The target is a bacterial DUF5063 domain-containing protein.

Target sequence: MSPHQQNLTDVARNFCELVDRLQDGDEKWLHEVASLLPRLHAAVSSIEQPDEDDGHYVFADLDARFELYSYLRQLLGERDGYWMEFDVAEDGQSMSGSLADDLTDIYCELKHGLKVMEGEPDLAIEGWRKGYHLHWGQHLVDAERHLYELKARNQLDL

Starting minibinder: MREELESLIREMGRSLSRSLRYYSDQLQRRLDRLTDDEIERLVVIVGPMLEAYADHERELARRRR

A model of the two together, with the target as the first chain:
Amino acid sequence: MSPHQQNLTDVARNFCELVDRLQDGDEKWLHEVASLLPRLHAAVSSIEQPDEDDGHYVFADLDARFELYSYLRQLLGERDGYWMEFDVAEDGQSMSGSLADDLTDIYCELKHGLKVMEGEPDLAIEGWRKGYHLHWGQHLVDAERHLYELKARNQLDL
Amino acid sequence: MREELESLIREMGRSLSRSLRYYSDQLQRRLDRLTDDEIERLVVIVGPMLEAYADHERELARRRR
Repeated sequence: MSPHQQNLTDVARNFCELVDRLQDGDEKWLHEVASLLPRLHAAVSSIEQPDEDDGHYVFADLDARFELYSYLRQLLGERDGYWMEFDVAEDGQSMSGSLADDLTDIYCELKHGLKVMEGEPDLAIEGWRKGYHLHWGQHLVDAERHLYELKARNQLDL
Repeated sequence: MREELESLIREMGRSLSRSLRYYSDQLQRRLDRLTDDEIERLVVIVGPMLEAYADHERELARRRR
């Protein structure tokens, strides 16, 4: 793997390990997430965008996803929700946002790629970059924005 | 079960959640290829998921501004 691909893999692994160990009572986990997401963003952006966008992208294991989402919702409490607004001047429609939802989708995409990495490293990297383009990249941007606002209000402490 | 899933998918597509809209679109594309077992599992999972996201949206709406 290239240095860029190894870096993305390392950051992805660090993020998934952070989420996997939340039940161990890491009181600084949200600070760590806020620090990791910009690194993840830079790492995935350093990978060349795929020429072909034929992403049959898997939404497998919705029950495990819902369990993690529900747990993160509980953990985040009132810090979870935010509004996103699009084209307010034209007939704007608000979209609801949830940091738990963002982190869950990022986690599931990264975790799946780590499993693929064990047998097919090039497919794992390609899958992450395609998924970033099609789906979890927007979650990453939204989560970074919300975490920035929480940090500005000194609300990253649990 | 297929008609029930189709109704849930349409409800997902009307959500204020981008994730639910994304899953609605993905499920719509795959609906004709889903097995009866997959449909049954999805109906069981999607209902509670929709309720959880709807509760979140209602709470967020109450605290708007």

All structures and changes in binding described here are computed predictions, not laboratory measurements.

What does p.Ile45Val + p.Ala52Gly, in the binder's third helix, do to the starting design?

Prediction: It ranks lower, and the starting design remains the incumbent. Val45 still touches target Leu62 and Asp63. Gly52 keeps the backbone hydrogen bond to target Arg73 but loses alanine's contact with target Phe66. Reduced packing and a more flexible helix may outweigh a new hydrogen bond from binder His56 to target Asp80.

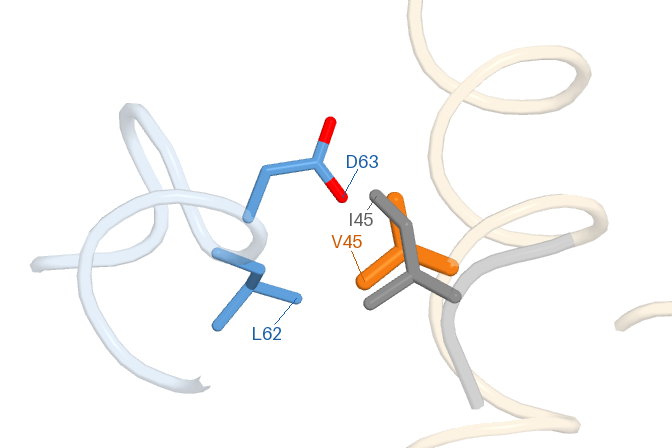
The p.Ile45Val site beside target Leu62 and Asp63, with the old side chain gray, the new one orange and target residues blue. In every panel, a dashed line is a polar contact in that particular model; the text goes by what most predictions agree on, which may be fewer bonds.

How does p.Arg18Tyr + p.Ala52Tyr fare?

Prediction: Binding is expected to weaken. Binder Tyr52 adds contacts with target Tyr69 and Ser70. In the second helix, however, Tyr18 lies against target Gln138 and His139 without arginine's salt bridge to Asp142, a loss the extra packing may not repay.

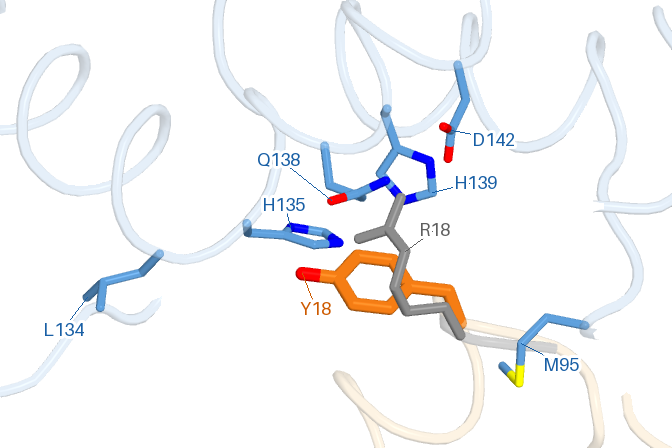
Substitution p.Arg18Tyr near target Gln138, His139 and Asp142.

What follows from p.Leu16Pro + p.Leu60Arg?

Prediction: The variant ranks far lower and cannot be placed reliably. In the incumbent, loop residue Leu16 hydrogen-bonds through its backbone to target Ser96, and both leucines touch target Trp83. Proline lacks a backbone amide hydrogen and arginine brings charge to a hydrophobic contact, so either could be responsible.

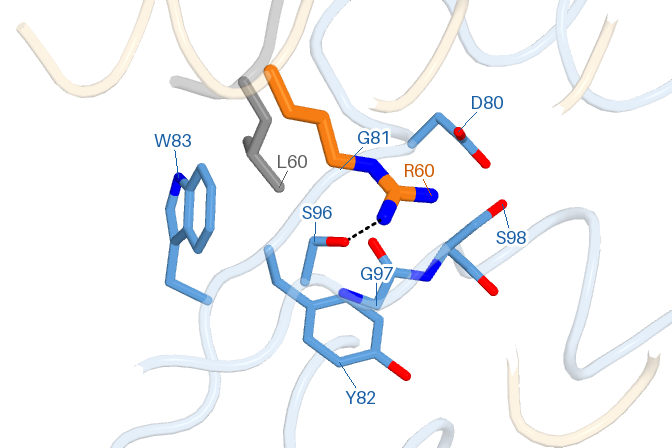
Substitution p.Leu60Arg among target Gly81, Tyr82, Trp83 and Ser96.

Where does p.Tyr22Phe + p.Leu50Val rank?

Prediction: Higher, and both substitutions pass into the new incumbent. Binder Phe22 keeps tyrosine's contact with target His135 and also reaches Tyr57, suggesting that a ring without the hydroxyl suffices here. Binder position 50 has no consistent target contact before or after, but this round cannot separate the two effects.

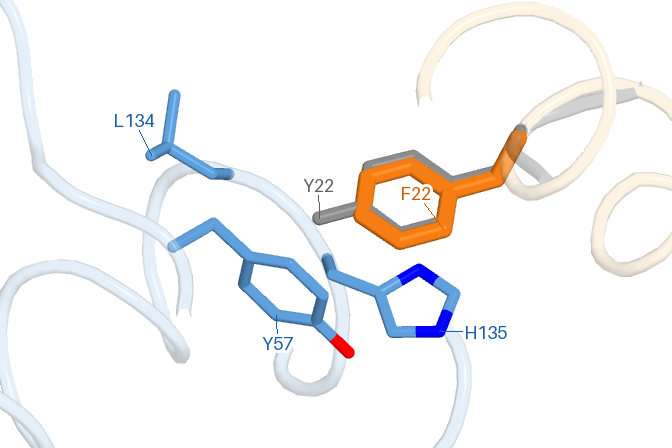
Substitution p.Tyr22Phe beside target Tyr57, Leu134 and His135.

What about p.Glu4Arg + p.Thr35Ser, in the binder's first helix and a loop?

Prediction: The pair ranks lower and is dropped. Neither position holds a steady contact with the target in either design, so the contacts do not explain the result.

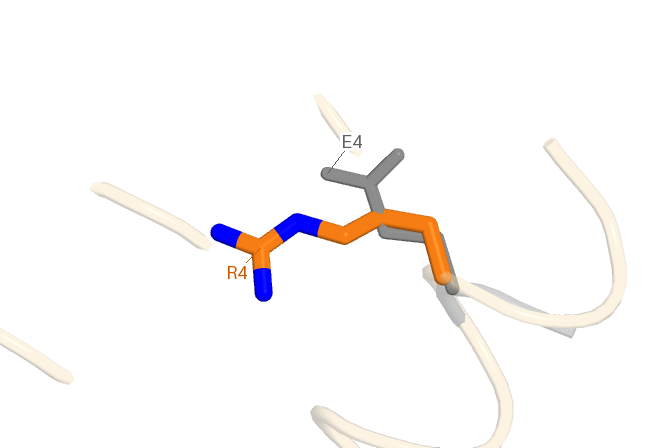
The p.Glu4Arg site, with no target residue near enough to draw.

How does the design respond to p.Arg18Asp + p.Phe22Leu?

Prediction: It is predicted to bind much more weakly, with no dependable placement. Aspartate puts a negative charge where binder Arg18 pairs with target Asp142, and leucine removes the ring lying against target Tyr57 and His135. Repulsion and poorer packing are both plausible causes.

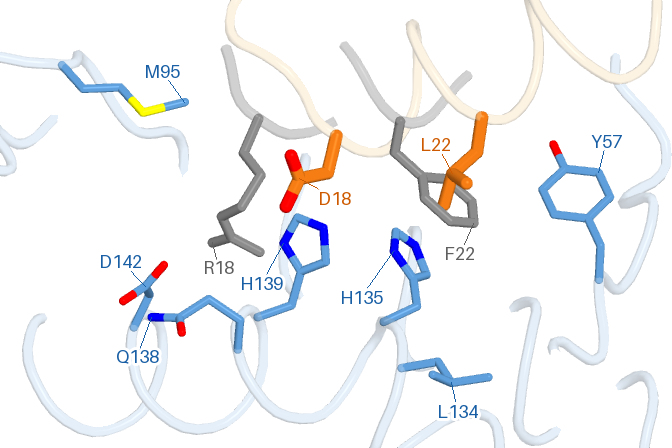
Substitutions p.Arg18Asp + p.Phe22Leu with target Tyr57, His135, Gln138 and Asp142.

What happens with the third-helix neighbours p.His56Trp + p.Glu57Leu?

Prediction: This round ranks far lower, and the binder's position is uncertain. The incumbent's His56 sits against target Arg73 and Ser98 and hydrogen-bonds to Asp80, while its Glu57 bonds to target Ser96. Bulky, hydrophobic replacements probably suit this polar patch poorly.

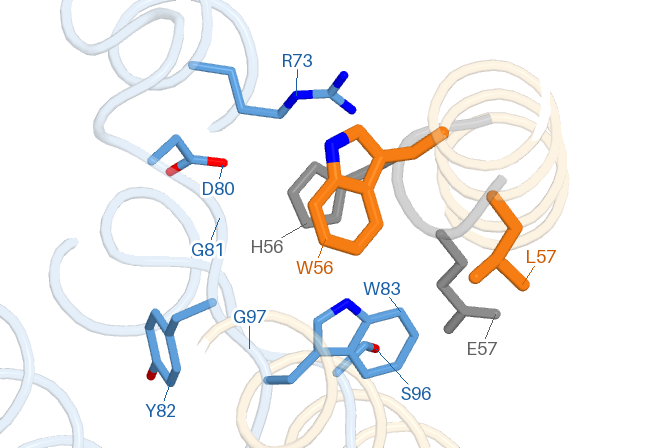
Substitutions p.His56Trp + p.Glu57Leu, overlaid on the incumbent's pose, near target Arg73, Asp80 and Ser96.

What is the effect of p.Arg18Lys + p.Leu60Glu?

Prediction: Modelled binding is much weaker. Binder Lys18 keeps the salt bridge to target Asp142 and adds one to Asp102. Glu60, though, retains only Trp83 from leucine's seat on target Gly81, Tyr82, Trp83 and Ser96, and binder Leu16 loses its hold on Trp83 and Ser96. This points toward a cost for charge at position 60, without isolating it.

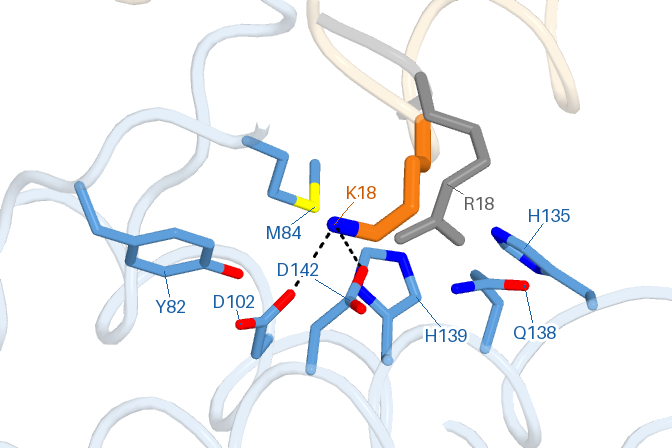
Substitution p.Arg18Lys near target Asp102, Gln138, His139 and Asp142.

How do the histidines of p.Phe22His + p.Ile45His compare with the incumbent's residues?

Prediction: The design ranks far lower. Binder His22 touches target His135 but no longer Tyr57, and His45 gains a hydrogen bond to target Asp63 while leaving Leu62. Binder Leu16 also loses a hydrogen bond to target Ser96. Histidine may be too polar to replace the hydrophobic packing at these sites.

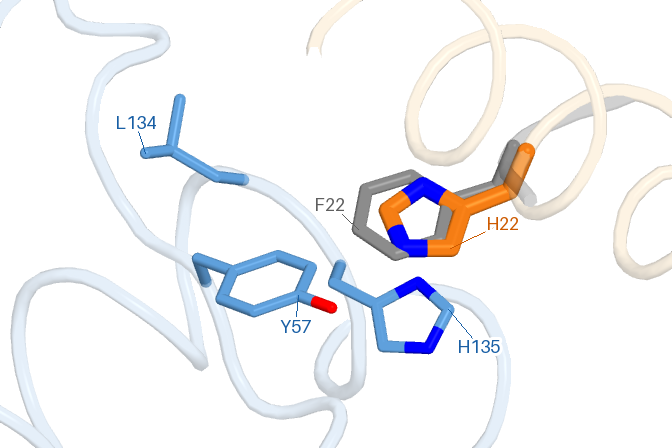
Substitution p.Phe22His beside target Tyr57, Leu134 and His135.

What comes of p.Ser19Trp + p.His56Ser?

Prediction: A far lower rank, with no trustworthy model of the complex. The incumbent's small Ser19 hydrogen-bonds to target Asp101, Asp105 and His139, where tryptophan probably cannot fit. Serine at binder position 56 may in turn be too short to reach target Arg73 and Asp80.

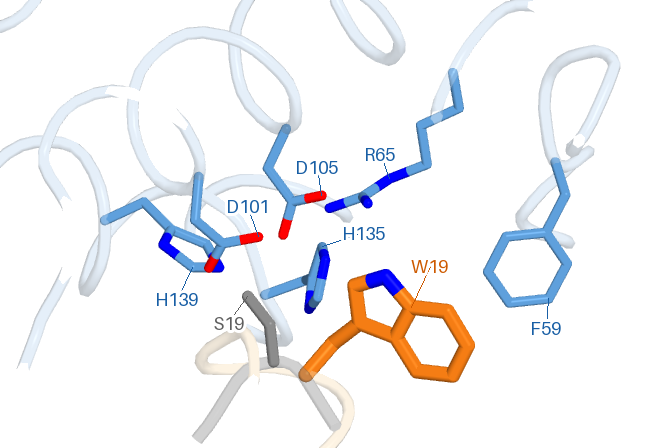
Substitution p.Ser19Trp among target Arg65, Asp101, Asp105 and His139.

And if the binder's loop takes p.Leu16Tyr + p.Ser17Thr?

Prediction: It is expected to bind much more weakly. Leu16 rests on target Trp83 and Gln93 and pairs its backbone with Ser96, whereas Tyr16 only grazes the target from Gln93 to Ser96. Binder position 17 makes slight contact either way. The larger ring may push the loop off the target's strand.

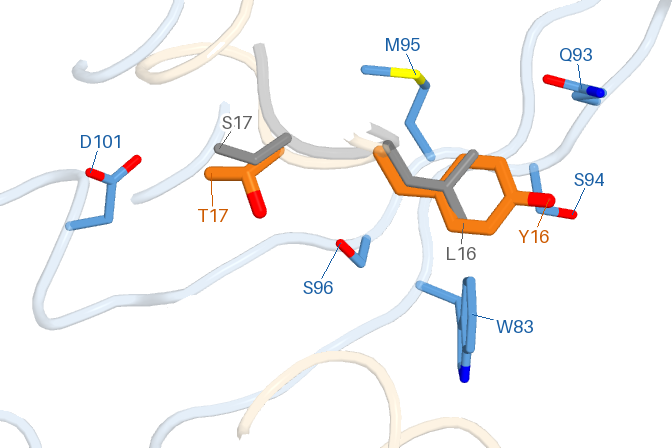
Substitutions p.Leu16Tyr + p.Ser17Thr beside target Trp83, Gln93, Met95 and Ser96.

Where does p.Glu4Arg + p.Pro48Lys leave the design?

Prediction: It ranks far higher and becomes the incumbent, carrying both substitutions forward. Arg4 still has no steady target contact. Lys48 touches target Phe66 as proline did, and binder Ile45 now reaches that ring too, though binder Ser19 loses its hydrogen bond to target His139. Removing proline may let the third helix settle better. The earlier decline with p.Glu4Arg fits that reading, but neither substitution is tested alone.

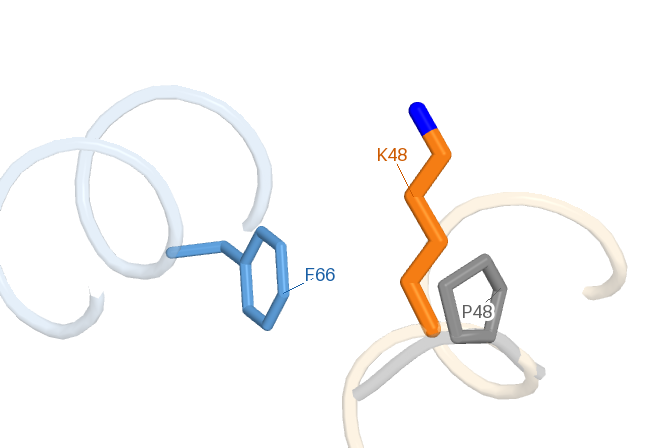
Substitution p.Pro48Lys beside target Phe66.

What do the larger rings of p.Tyr23Trp + p.His56Tyr bring?

Prediction: Much weaker computed binding. Binder Trp23 spreads onto target Tyr57, Phe59 and His135 but gives up tyrosine's hydrogen bonds to Arg65 and Asp105. Tyr56 bonds to target Asp80 and the Gly81 backbone instead of the Gly97 backbone, and binder Leu60 slips off target Tyr82 and Ser96. Broader contact seems a poor trade for the original fit.

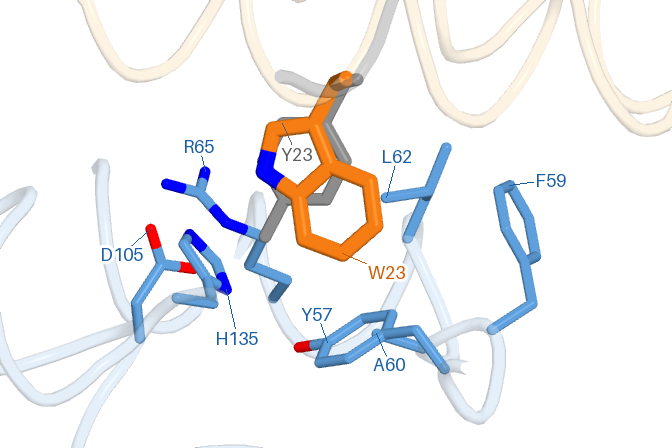
Substitution p.Tyr23Trp among target Tyr57, Phe59, Arg65 and Asp105.

How does p.Phe22Ser + p.Leu27Ile turn out?

Prediction: The pair ranks far lower, leaving the binding arrangement unresolved. Serine removes the binder ring that meets target His135, and isoleucine reshapes the contact with target Phe59. Every round that removes the ring at position 22 ranks far lower, though always alongside another substitution.

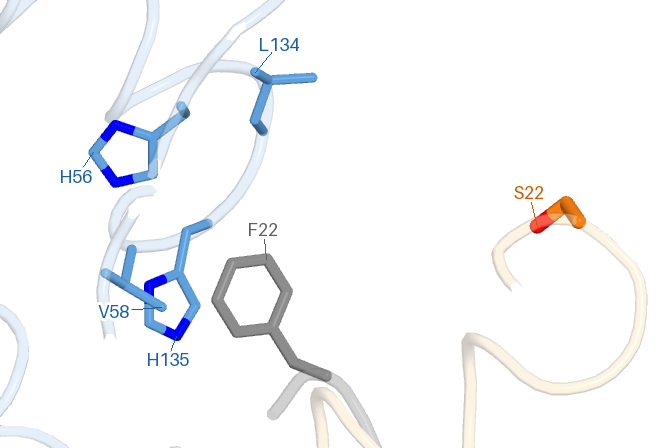
Substitution p.Phe22Ser, overlaid on the incumbent's pose, near target Leu134 and His135.

What should we expect of p.Ile45Tyr + p.His56Arg?

Prediction: The design is predicted to bind much more weakly. Binder Tyr45 keeps target Leu62 but loses Asp63 and Phe66. Arg56 forms a salt bridge with target Asp80, yet also sits close to the positive target Arg73. Repulsion and lost packing may outweigh the new charge pair.

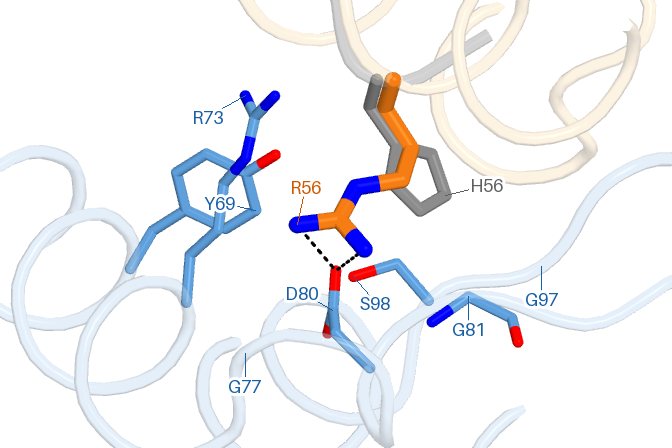
Substitution p.His56Arg near target Arg73, Asp80 and Gly97.

What does p.Arg18Pro + p.Phe22Arg do in the second helix?

Prediction: It ranks far lower, and no reliable placement emerges. Proline cannot replace arginine's salt bridge to target Asp142 or its reach across Met84, Met95 and Gln138. Binder Arg22 offers a flexible, charged chain where a ring meets target His135. Either change could unseat this helix.

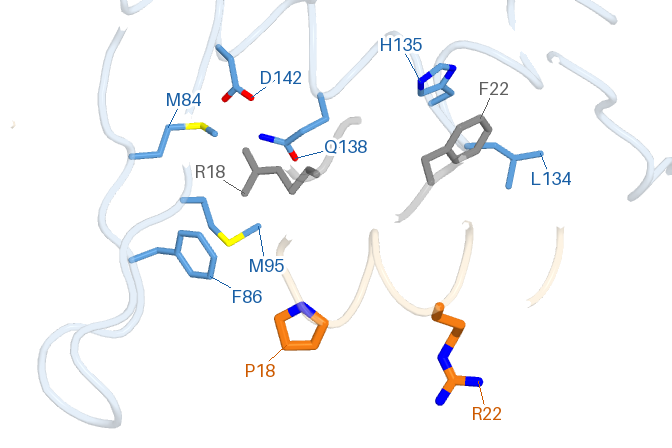
Substitutions p.Arg18Pro + p.Phe22Arg, overlaid on the incumbent's pose, near target Met95, His135 and Asp142.

How does p.Leu16Ser + p.Arg30Met compare with the incumbent?

Prediction: Expected binding is much weaker, and the modelled complex is uncertain. The incumbent's Leu16 leans on target Trp83 and its Arg30 on target Phe59. Serine could still make backbone hydrogen bonds, so the loop may need leucine's packing as well, although Met30 could also contribute.

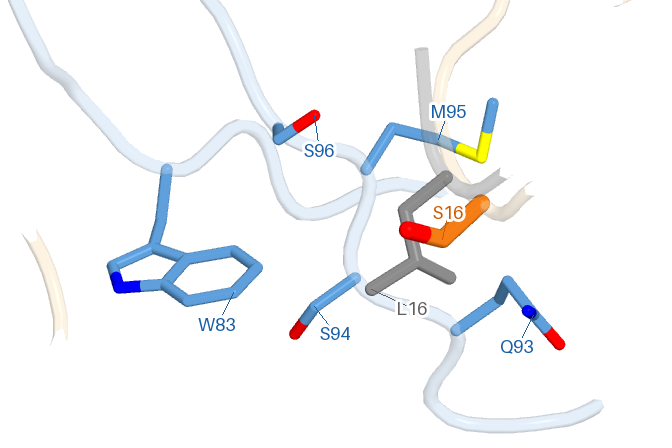
Substitution p.Leu16Ser, overlaid on the incumbent's pose, beside target Trp83 and Ser96.

The best design overall carries p.Glu4Arg + p.Tyr22Phe + p.Pro48Lys + p.Leu50Val and is predicted to bind much more tightly than the start.

Final sequence: MRERLESLIREMGRSLSRSLRFYSDQLQRRLDRLTDDEIERLVVIVGKMVEAYADHERELARRRR

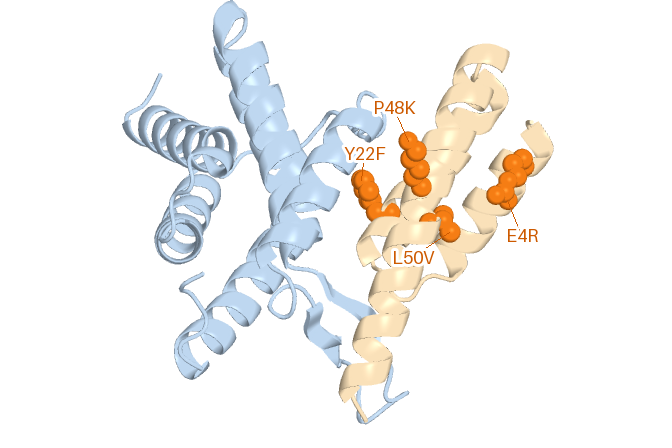
The final complex, with the target pale blue, the binder pale orange and side chains that differ from the start as orange spheres.

What, then, does this target want from a binder? The predictions favor leucines at binder positions 16 and 60 against target Trp83, with the loop backbone paired to target Ser96. Along the second helix, they favor Arg18 opposite target Asp142, a small polar Ser19 by target Asp101 and Asp105, Phe22 against target His135, and Tyr23 hydrogen-bonding to target Arg65 and Asp105. In the third, they favor Ile45, Lys48 and Ala52 around target Phe66, with His56 beside target Arg73.

Because the substitutions come in pairs, individual preferences remain inferences. With that caution, the predictions argue against proline at binder position 48, charge at 60, bulk at 19, losing the positive charge at 18 or the hydrophobic ring at 22, and trading well-placed hydrogen bonds for a larger side chain.